# Tuning an antibody against ribosomal protein bS6

The target is bS6, a protein of the small ribosomal subunit of the bacterium Hydrogenovibrio crunogenus.

Target sequence: MRHYEVVFLVHPDQSEQVPAMIERYRGLIEENGGAIHRLEDWGRRQLAYLINKVHKAHYILMNIECDQETLKELENLFYYNDAVLRDMFIKRNEAVTEPSVMASQKEDKRRGDK

Starting antibody variable domains: VH: QVQLQESGPGLVKPSETLSLTCTVSGFSIKNYLVHWVRQAPGKGLEWLGVIDGKGVASYNTPFTSRLTISVDTSKNQFSLKLSSVTAADTAVYYCAREDFMANDHWGQGTLVTVSS VL: EIVLTQSPDFQSVTPKEKVTITCRASQSIEFFLHWYQQKPDQSPKLLIKHVYFLESGIPSRFSGSGSGTDFTLTINSLEAEDAATYYCQQVKQAPLTFGQGTKLEIK

Folding the sequences together gives this model.
């Protein structure tokens, strides 16, 4: 089992699918003996340039613990899902459970974005 | 092995068009973006633009009238054309793959000198 | 356009020292900042993406911190091979911009 930090971008028109996508990924990870140690929904955010002709994407952060086969299958699920615009996997040395800096900035910005 | 390689003429005359090609291998161009970045001798890095494998490009604003970035998927090639060049366009030109908004692989760069 | 100002422009450093390079943005860029290393006559090399995340293959002596407008690249126990120019880059909004660079040389 290894620790990974995962950030993925969902097409803004598919934001309502995010809860189901997360539950699918949770199922895959947990049924193979893994765990999700942190999960954050960063919401829709403006992109600096077009990605697949959209200017916004729905950002999701996950910190997971899984084996190599589970990681490969998760990568394949992202690759073949047209709603996933981009994904990033970073190996970590340990589980990460503390809120990200984006969770803190999201709190500060909620008052301004209303 | 991910590789990007810039190629093109090293010398271009003022007012003419600078044309460069970036040939890529080791990744599928449908899944990644490619950026063009230049660096004048002894200076910092300047972003020129970005393109996806479907040919959708975005440009740095001062270059929108002179710059065209394109892709030929059958050849795994990205191209840059910069028209009406001046000495200020003398630079090392890089193409770089982007993964999740970060340029994780760069070509070795090619120097283009604009001189009469 | 978002301007990134690095400090210092140049620093002469001794091996095994801790080195700190700062990058300040003219407006908030949240976490949308990367660090690159460029050695003489080489292409830039990605070190750290999104402020904190070490790129694969980069030594653990490199770390990043900050948010909003103030960011720091730290080299904990400098090695001779770390002599290079370091650039921050913002990717919050177009045009994408780089800092002016910080050159590190070995004493």

The site spans a largely hydrophobic patch of β-sheet (V7, L9, Y59, M88, I90), charged residues such as E5 and R86, a loop carrying Y49, and nearby helices. Numbering is sequential along each chain. Antibody residues are always marked heavy or light, and all others belong to the target.

Every structure and affinity outcome here is a prediction, with no experimental measurement behind it. Each round applies two changes to the running best, initially the starting antibody.

## 1. What do heavy D99I and light Y52M do?

Prediction: The pair is expected to reduce affinity sharply.

Beforehand, heavy D99 grazes D87 and light Y52 rests against V101. With a charge and an aromatic ring both traded for aliphatic side chains, the antibody cannot be placed reliably, so the cause stays open.

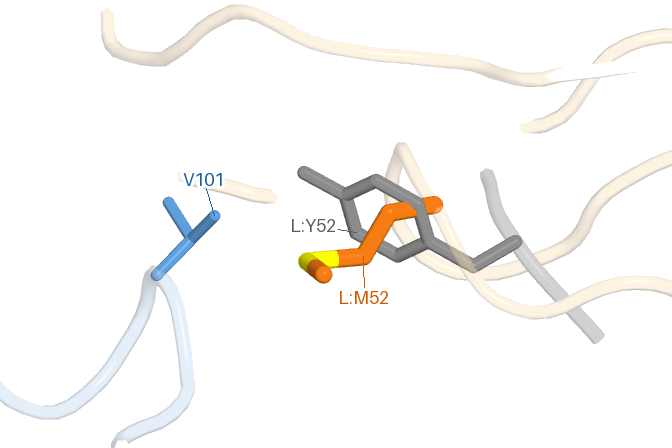
Light Y52M beside V101, with the old side chain gray, the new one orange and the target's residues blue. Only one of the repeated predictions is pictured each time, with dashes for its possible hydrogen bonds; the discussion ignores those that don't recur across predictions.

## 2. How do heavy N31Y and heavy S58Y fare?

Prediction: They are expected to reduce affinity greatly.

Heavy N31 only brushes R86, as heavy S58 does Y49 and L50. Two bulky rings may crowd these margins, though there is no dependable model of the complex to confirm it.

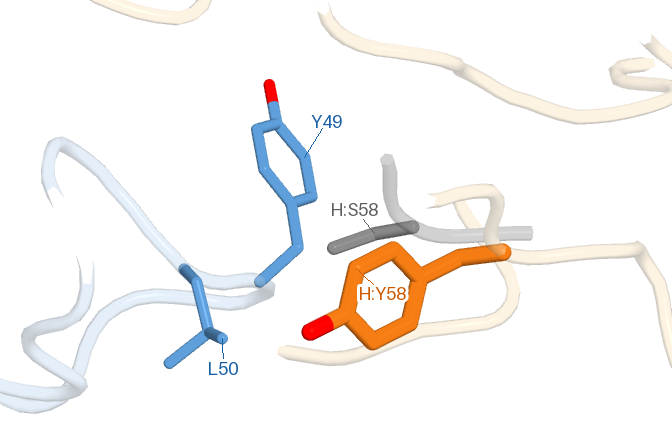
Heavy S58Y near Y49 and L50.

## 3. What follows from heavy L33V and light K92T?

Prediction: Together they are expected to reduce affinity.

Heavy V33 still sits against Y49, as the leucine does. Light T92 skims Q46, L47 and A48, where the lysine skims only A48. The shorter valine may cover Y49 less well, but no obvious contact is lost.

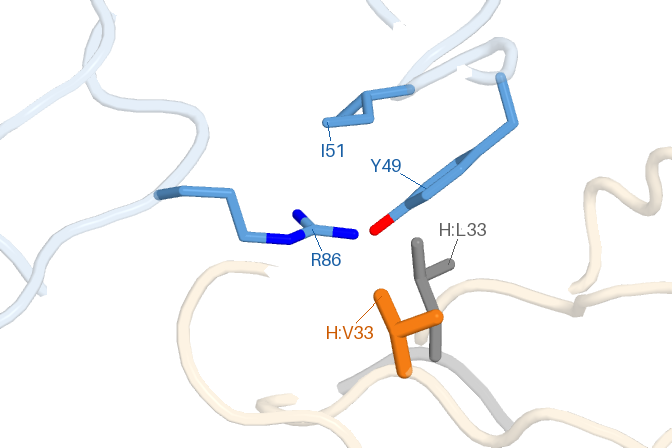
Heavy L33V with Y49, I51 and R86.

## 4. What if heavy S58Y comes with light K92F?

Prediction: A large reduction in affinity is expected.

Both original residues make glancing contact with the Y49 loop, and the aromatic replacements leave no trustworthy binding arrangement. Heavy S58Y is now a suspect twice over, though never tested alone.

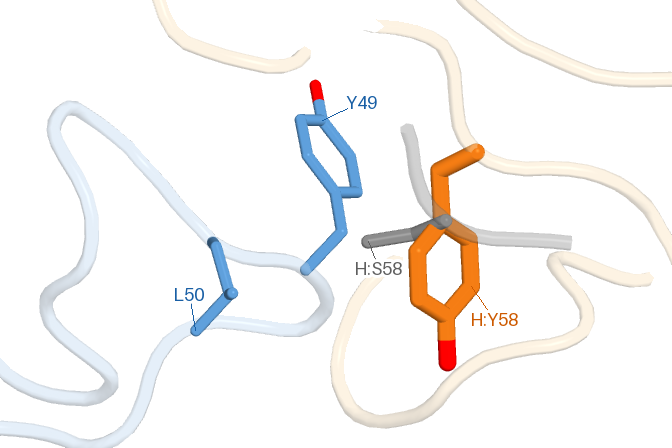
Heavy S58Y alongside Y49 and L50.

## 5. Where do heavy D99K and light E30T lead?

Prediction: These changes are expected to reduce affinity steeply.

Light E30 forms a salt bridge with R45 and leans on M102, and neutral threonine cannot make that bridge. Heavy D99K reverses a charge near D87. Either could matter, but the variant's placement is too uncertain to say.

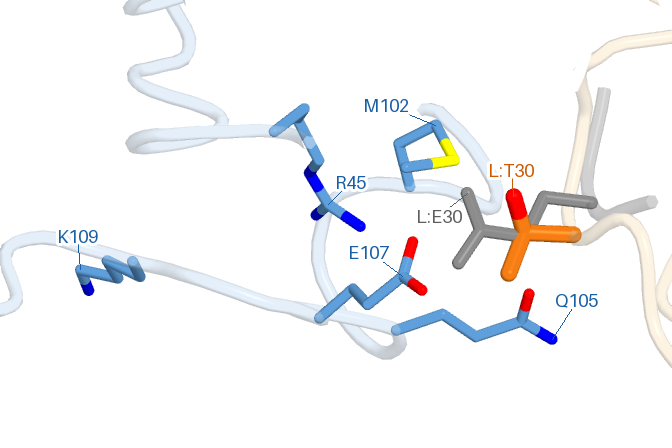
Light E30T with R45, M102 and Q105.

## 6. What about heavy L33F and light K92Y?

Prediction: Affinity is expected to be much reduced.

Heavy L33 lies against Y49, and light K92 just reaches A48. Two larger rings might overfill the space around this loop, although no reliable complex emerges to show a clash.

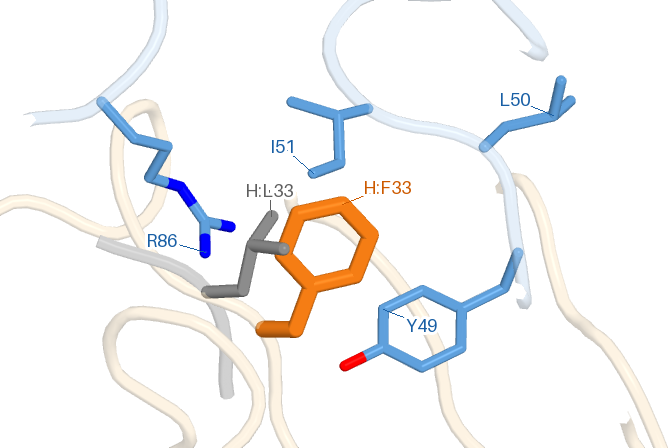
Heavy L33F among Y49, L50, I51 and R86.

## 7. How do heavy D52F and heavy D99Y affect binding?

Prediction: The combination is expected to reduce affinity.

Heavy D52 has no consistent partner, whereas its replacement meets N52. Heavy Y99 trades the aspartate's faint touch on D87 for packing against R86. Added contact does not explain the decline; losing two acids near basic target residues may outweigh it.

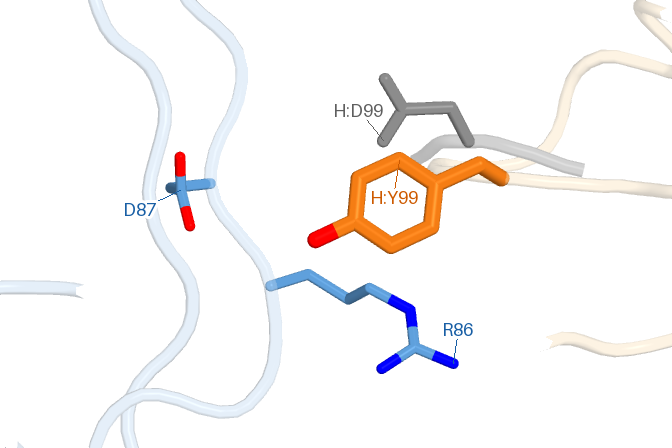
Heavy D99Y beside R86 and D87.

## 8. What happens with heavy F100I and light E30D?

Prediction: They are expected to reduce affinity severely.

Heavy F100 spreads across V7, L9, Y59, R86, D87 and M88, a surface isoleucine probably cannot cover. Light E30D shortens the acid that pairs with R45. The variant has no convincing docked structure, so this remains inference.

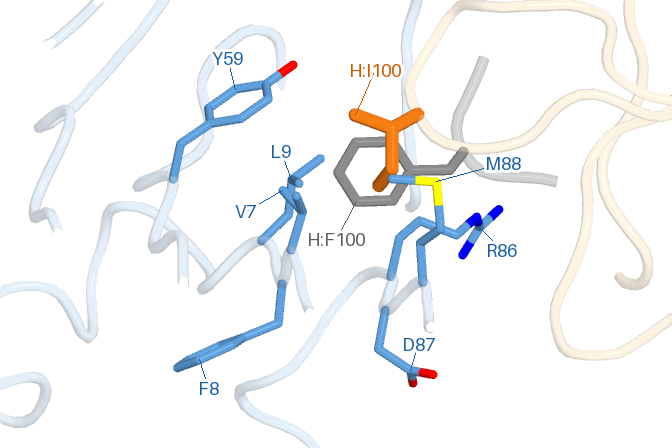
Heavy F100I with V7, L9, Y59, R86, D87 and M88.

## 9. What comes of heavy N31L and light L96M?

Prediction: Here too, a steep reduction in affinity is expected.

Heavy N31 grazes R86, while light L96 presses on Y49. Flexible methionine may support that ring less well than branched leucine, but the new contacts cannot be modelled with confidence. The starting antibody remains the running best.

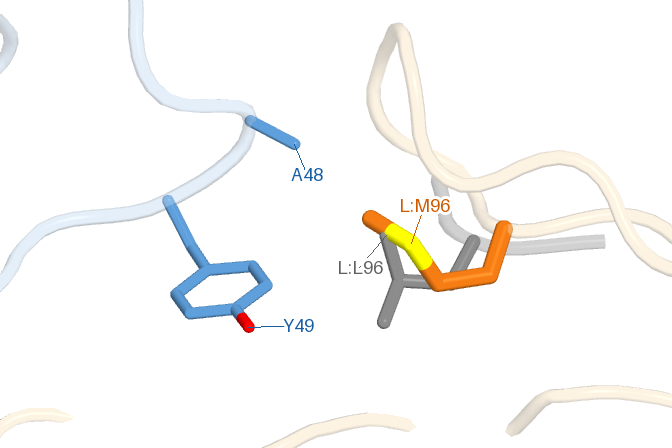
Light L96M next to A48 and Y49.

## 10. How do heavy K54N and light Y52R fare?

Prediction: The pair is expected to enhance affinity, and both changes enter the running best.

Heavy position 54 has no stable contact before or after. Light R52 gives up the tyrosine's packing on V101 and sits near R38 and R92, where like charges should repel. These contacts do not explain the gain, though removing the heavy-chain lysine might ease longer-range repulsion.

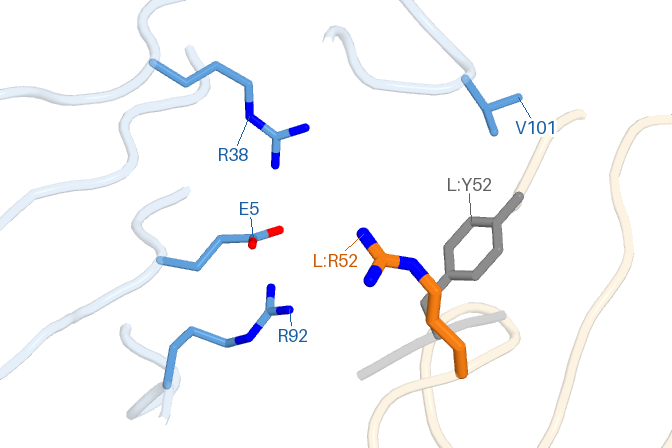
Light Y52R with E5, R38, R92 and V101.

## 11. What do light K92Y and light A94L bring?

Prediction: They are expected to reduce affinity greatly.

Light A94 makes a backbone-to-backbone hydrogen bond with A48. Light L94 merely brushes A48 and Y49, and light Y92 stays peripheral. Elsewhere, heavy D99 gains a salt bridge with R86, but heavy V56 leaves K53, heavy M101 leaves Y59 and light F53 leaves R92. The added bulk plausibly shifts the antibody and pulls the backbones apart.

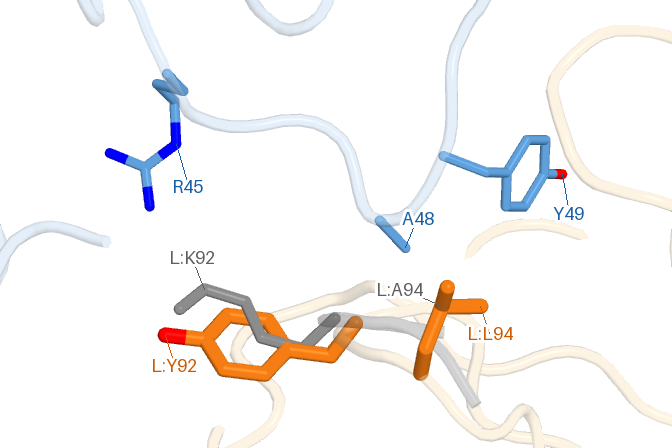
Light A94L and light K92Y near R45, A48 and Y49.

## 12. What is the effect of heavy M101L and light K92V?

Prediction: Sharply reduced affinity is expected.

Heavy M101 rests on Y59, whereas the leucine meets Y49. Heavy E98 loses its packing on Y49 and heavy F100 loses D87, although heavy L33 gains R86. Light V92 hardly reaches A48. The branched leucine may disturb its neighbours in the central heavy loop.

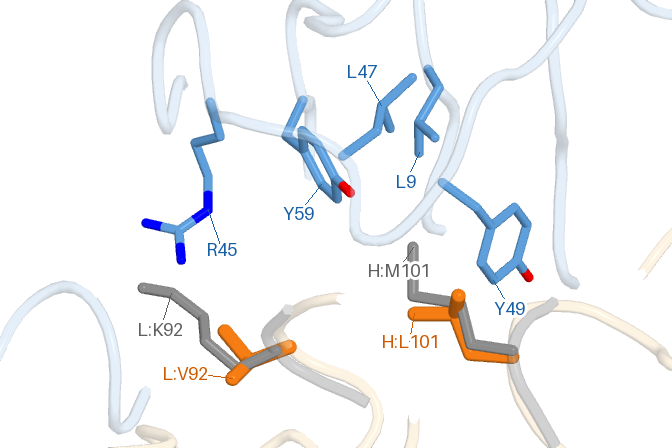
Heavy M101L and light K92V with R45, L47, Y49 and Y59.

## 13. What if light V91W accompanies light A94L?

Prediction: This pairing is expected to reduce affinity by a wide margin.

Light V91 skims A48, the residue to which light A94 hydrogen-bonds. Enlarging both leaves no reliable placement, consistent with there being little room where the backbones meet.

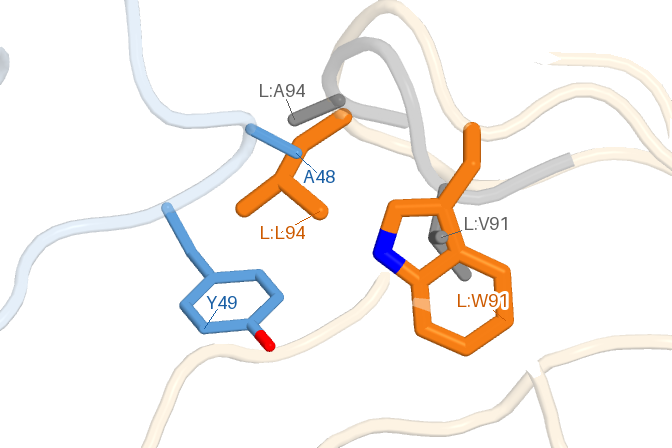
Light A94L and light V91W beside A48 and Y49.

## 14. Where do heavy I29R and light E30D lead?

Prediction: They are expected to enhance affinity, and both are carried forward.

Heavy I29 has no lasting contact, but the arginine lies against Y79, hydrogen-bonds to its backbone and forms a salt bridge with D82. Neighbouring heavy K30 now also meets Y79 and bonds to the backbones of F78 and N81. Long, positive side chains suit such exposed carbonyl oxygens.

Light D30 keeps M102 and hydrogen-bonds to Q105 but loses the R45 bridge. Heavy L33 also slips off Y49, and heavy M101 off Y59. The new foothold around Y79 probably outweighs these losses.

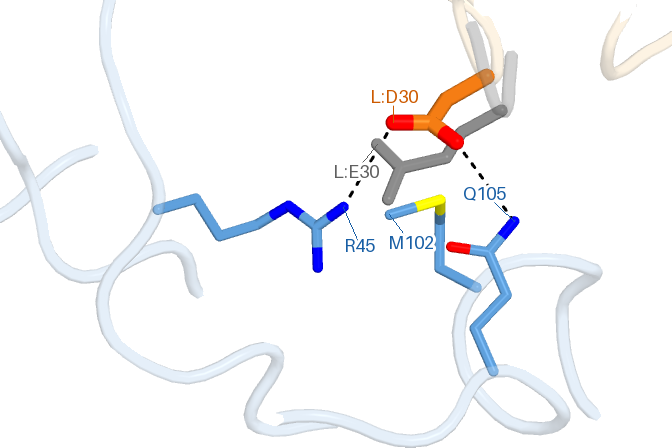
Light E30D with R45, M102 and Q105.

## 15. What happens with heavy L33M and heavy N54D?

Prediction: Enhanced affinity is expected, making this the running best.

Heavy L33 by now only grazes R86, and the longer methionine restores packing on Y49. Heavy position 54 moves from brushing N52 to brushing K53, whose charge may favor aspartate. The gain comes despite losing the heavy R29 bridge to D82 and the light D30 bond to Q105.

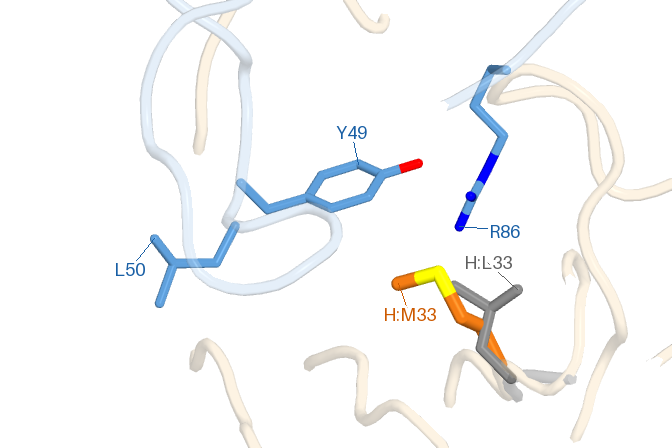
Heavy L33M near Y49, L50 and R86.

## 16. What about heavy N31E and heavy F100Y?

Prediction: The changes are expected to reduce affinity severely.

Heavy E31 loses the asparagine's slight touch on R86. Heavy Y100 retains V7, L9 and M88 but, unlike phenylalanine, no longer lies against R86 and D87. Its hydroxyl may fit poorly in this largely nonpolar patch.

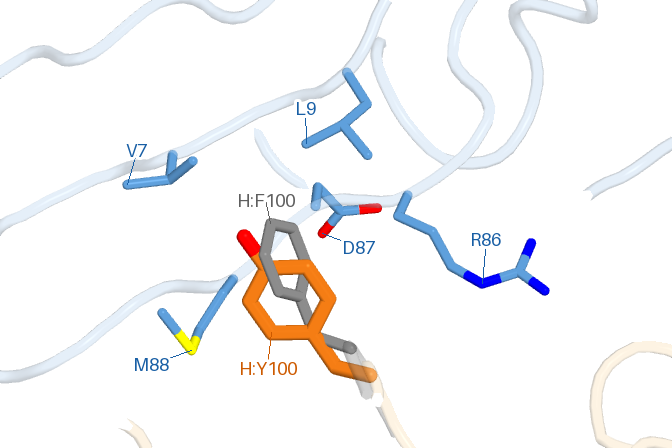
Heavy F100Y among V7, L9, R86, D87 and M88.

## 17. How do light F53M and light K92F affect binding?

Prediction: They are expected to reduce affinity.

Light F53 covers E5, I90 and R92, while methionine swaps R92 for M88. Light F92, like the lysine, scarcely meets A48. Light D30 gains a salt bridge with R45 and light F31 reaches Y59, but these may not repay the loss of a flat ring against R92.

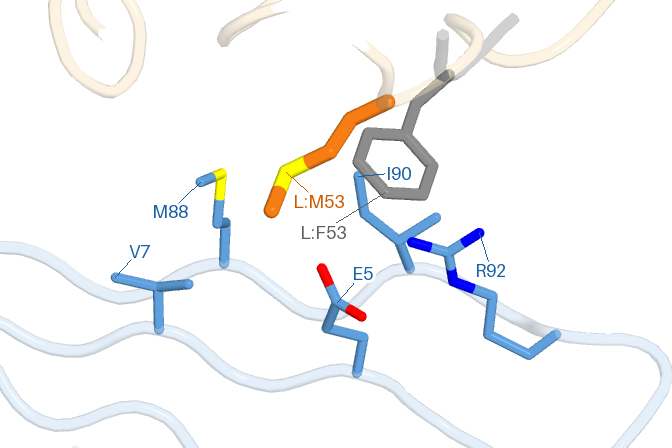
Light F53M with E5, M88, I90 and R92.

## 18. What follows from heavy H35L and light K92V?

Prediction: A large reduction in affinity is expected.

Heavy H35 sits against Y49, whereas the leucine finds no steady partner. Light V92 only skims L47 and A48. Light D30 gains the R45 bridge, but light R52 loses the salt bridge it makes with E5 in the running best. Weaker holds on Y49 and E5 could both contribute.

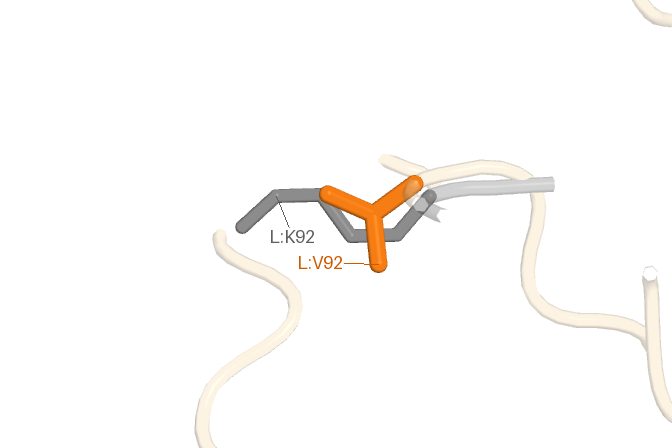
Light K92V, with no target residue close enough to be drawn.

## What the predictions favor

The best design overall comes from round 15. It carries heavy I29R, heavy L33M, heavy K54D, light E30D and light Y52R, which together are expected to enhance affinity greatly over the start. Its interface is modelled with confidence.

Final sequences: VH: QVQLQESGPGLVKPSETLSLTCTVSGFSRKNYMVHWVRQAPGKGLEWLGVIDGDGVASYNTPFTSRLTISVDTSKNQFSLKLSSVTAADTAVYYCAREDFMANDHWGQGTLVTVSS VL: EIVLTQSPDFQSVTPKEKVTITCRASQSIDFFLHWYQQKPDQSPKLLIKHVRFLESGIPSRFSGSGSGTDFTLTINSLEAEDAATYYCQQVKQAPLTFGQGTKLEIK

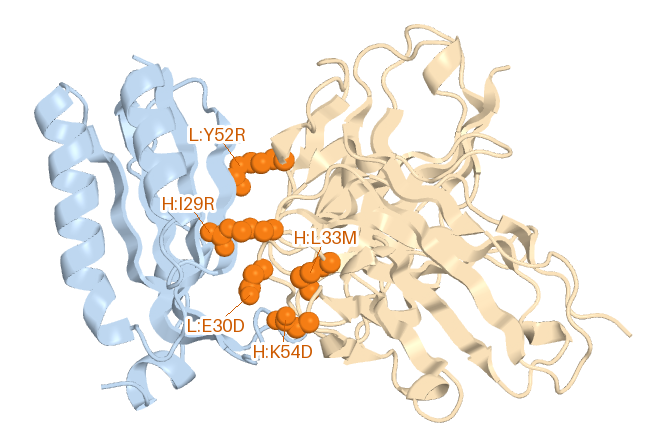
The whole final complex, with the target pale blue, the antibody pale orange and side chains that differ from the start as orange spheres.

Because changes always come in pairs, preferences at single positions are inferences. On the sheet, the predictions favor rings: heavy F100 over V7, L9 and M88, light F53 against I90 and R92, and the unvaried light F31, light F32 and light H50 on W42, Y59 and M88 respectively. Designs with isoleucine or tyrosine at heavy 100 fare far worse.

They also favor a close enclosure for Y49, built from hydrophobic heavy M33, heavy V50 and light L96, the ring of heavy H35, and a hydrogen bond from heavy E98. A small residue at light 94 appears to suit the approach to A48.

At the edges, the predictions favor basic residues at heavy 29 and 30, with heavy K30 bonding to the backbones of F78, Y79, N81 and V84. Light R52 pairs with E5, and a short acid at light 30 rests on M102.

They argue against adding bulk beside the Y49 loop simply because a contact looks slight. Every design that replaces heavy N31, heavy S58, heavy D99 or light K92 is expected to reduce affinity, so these polar residues are best kept.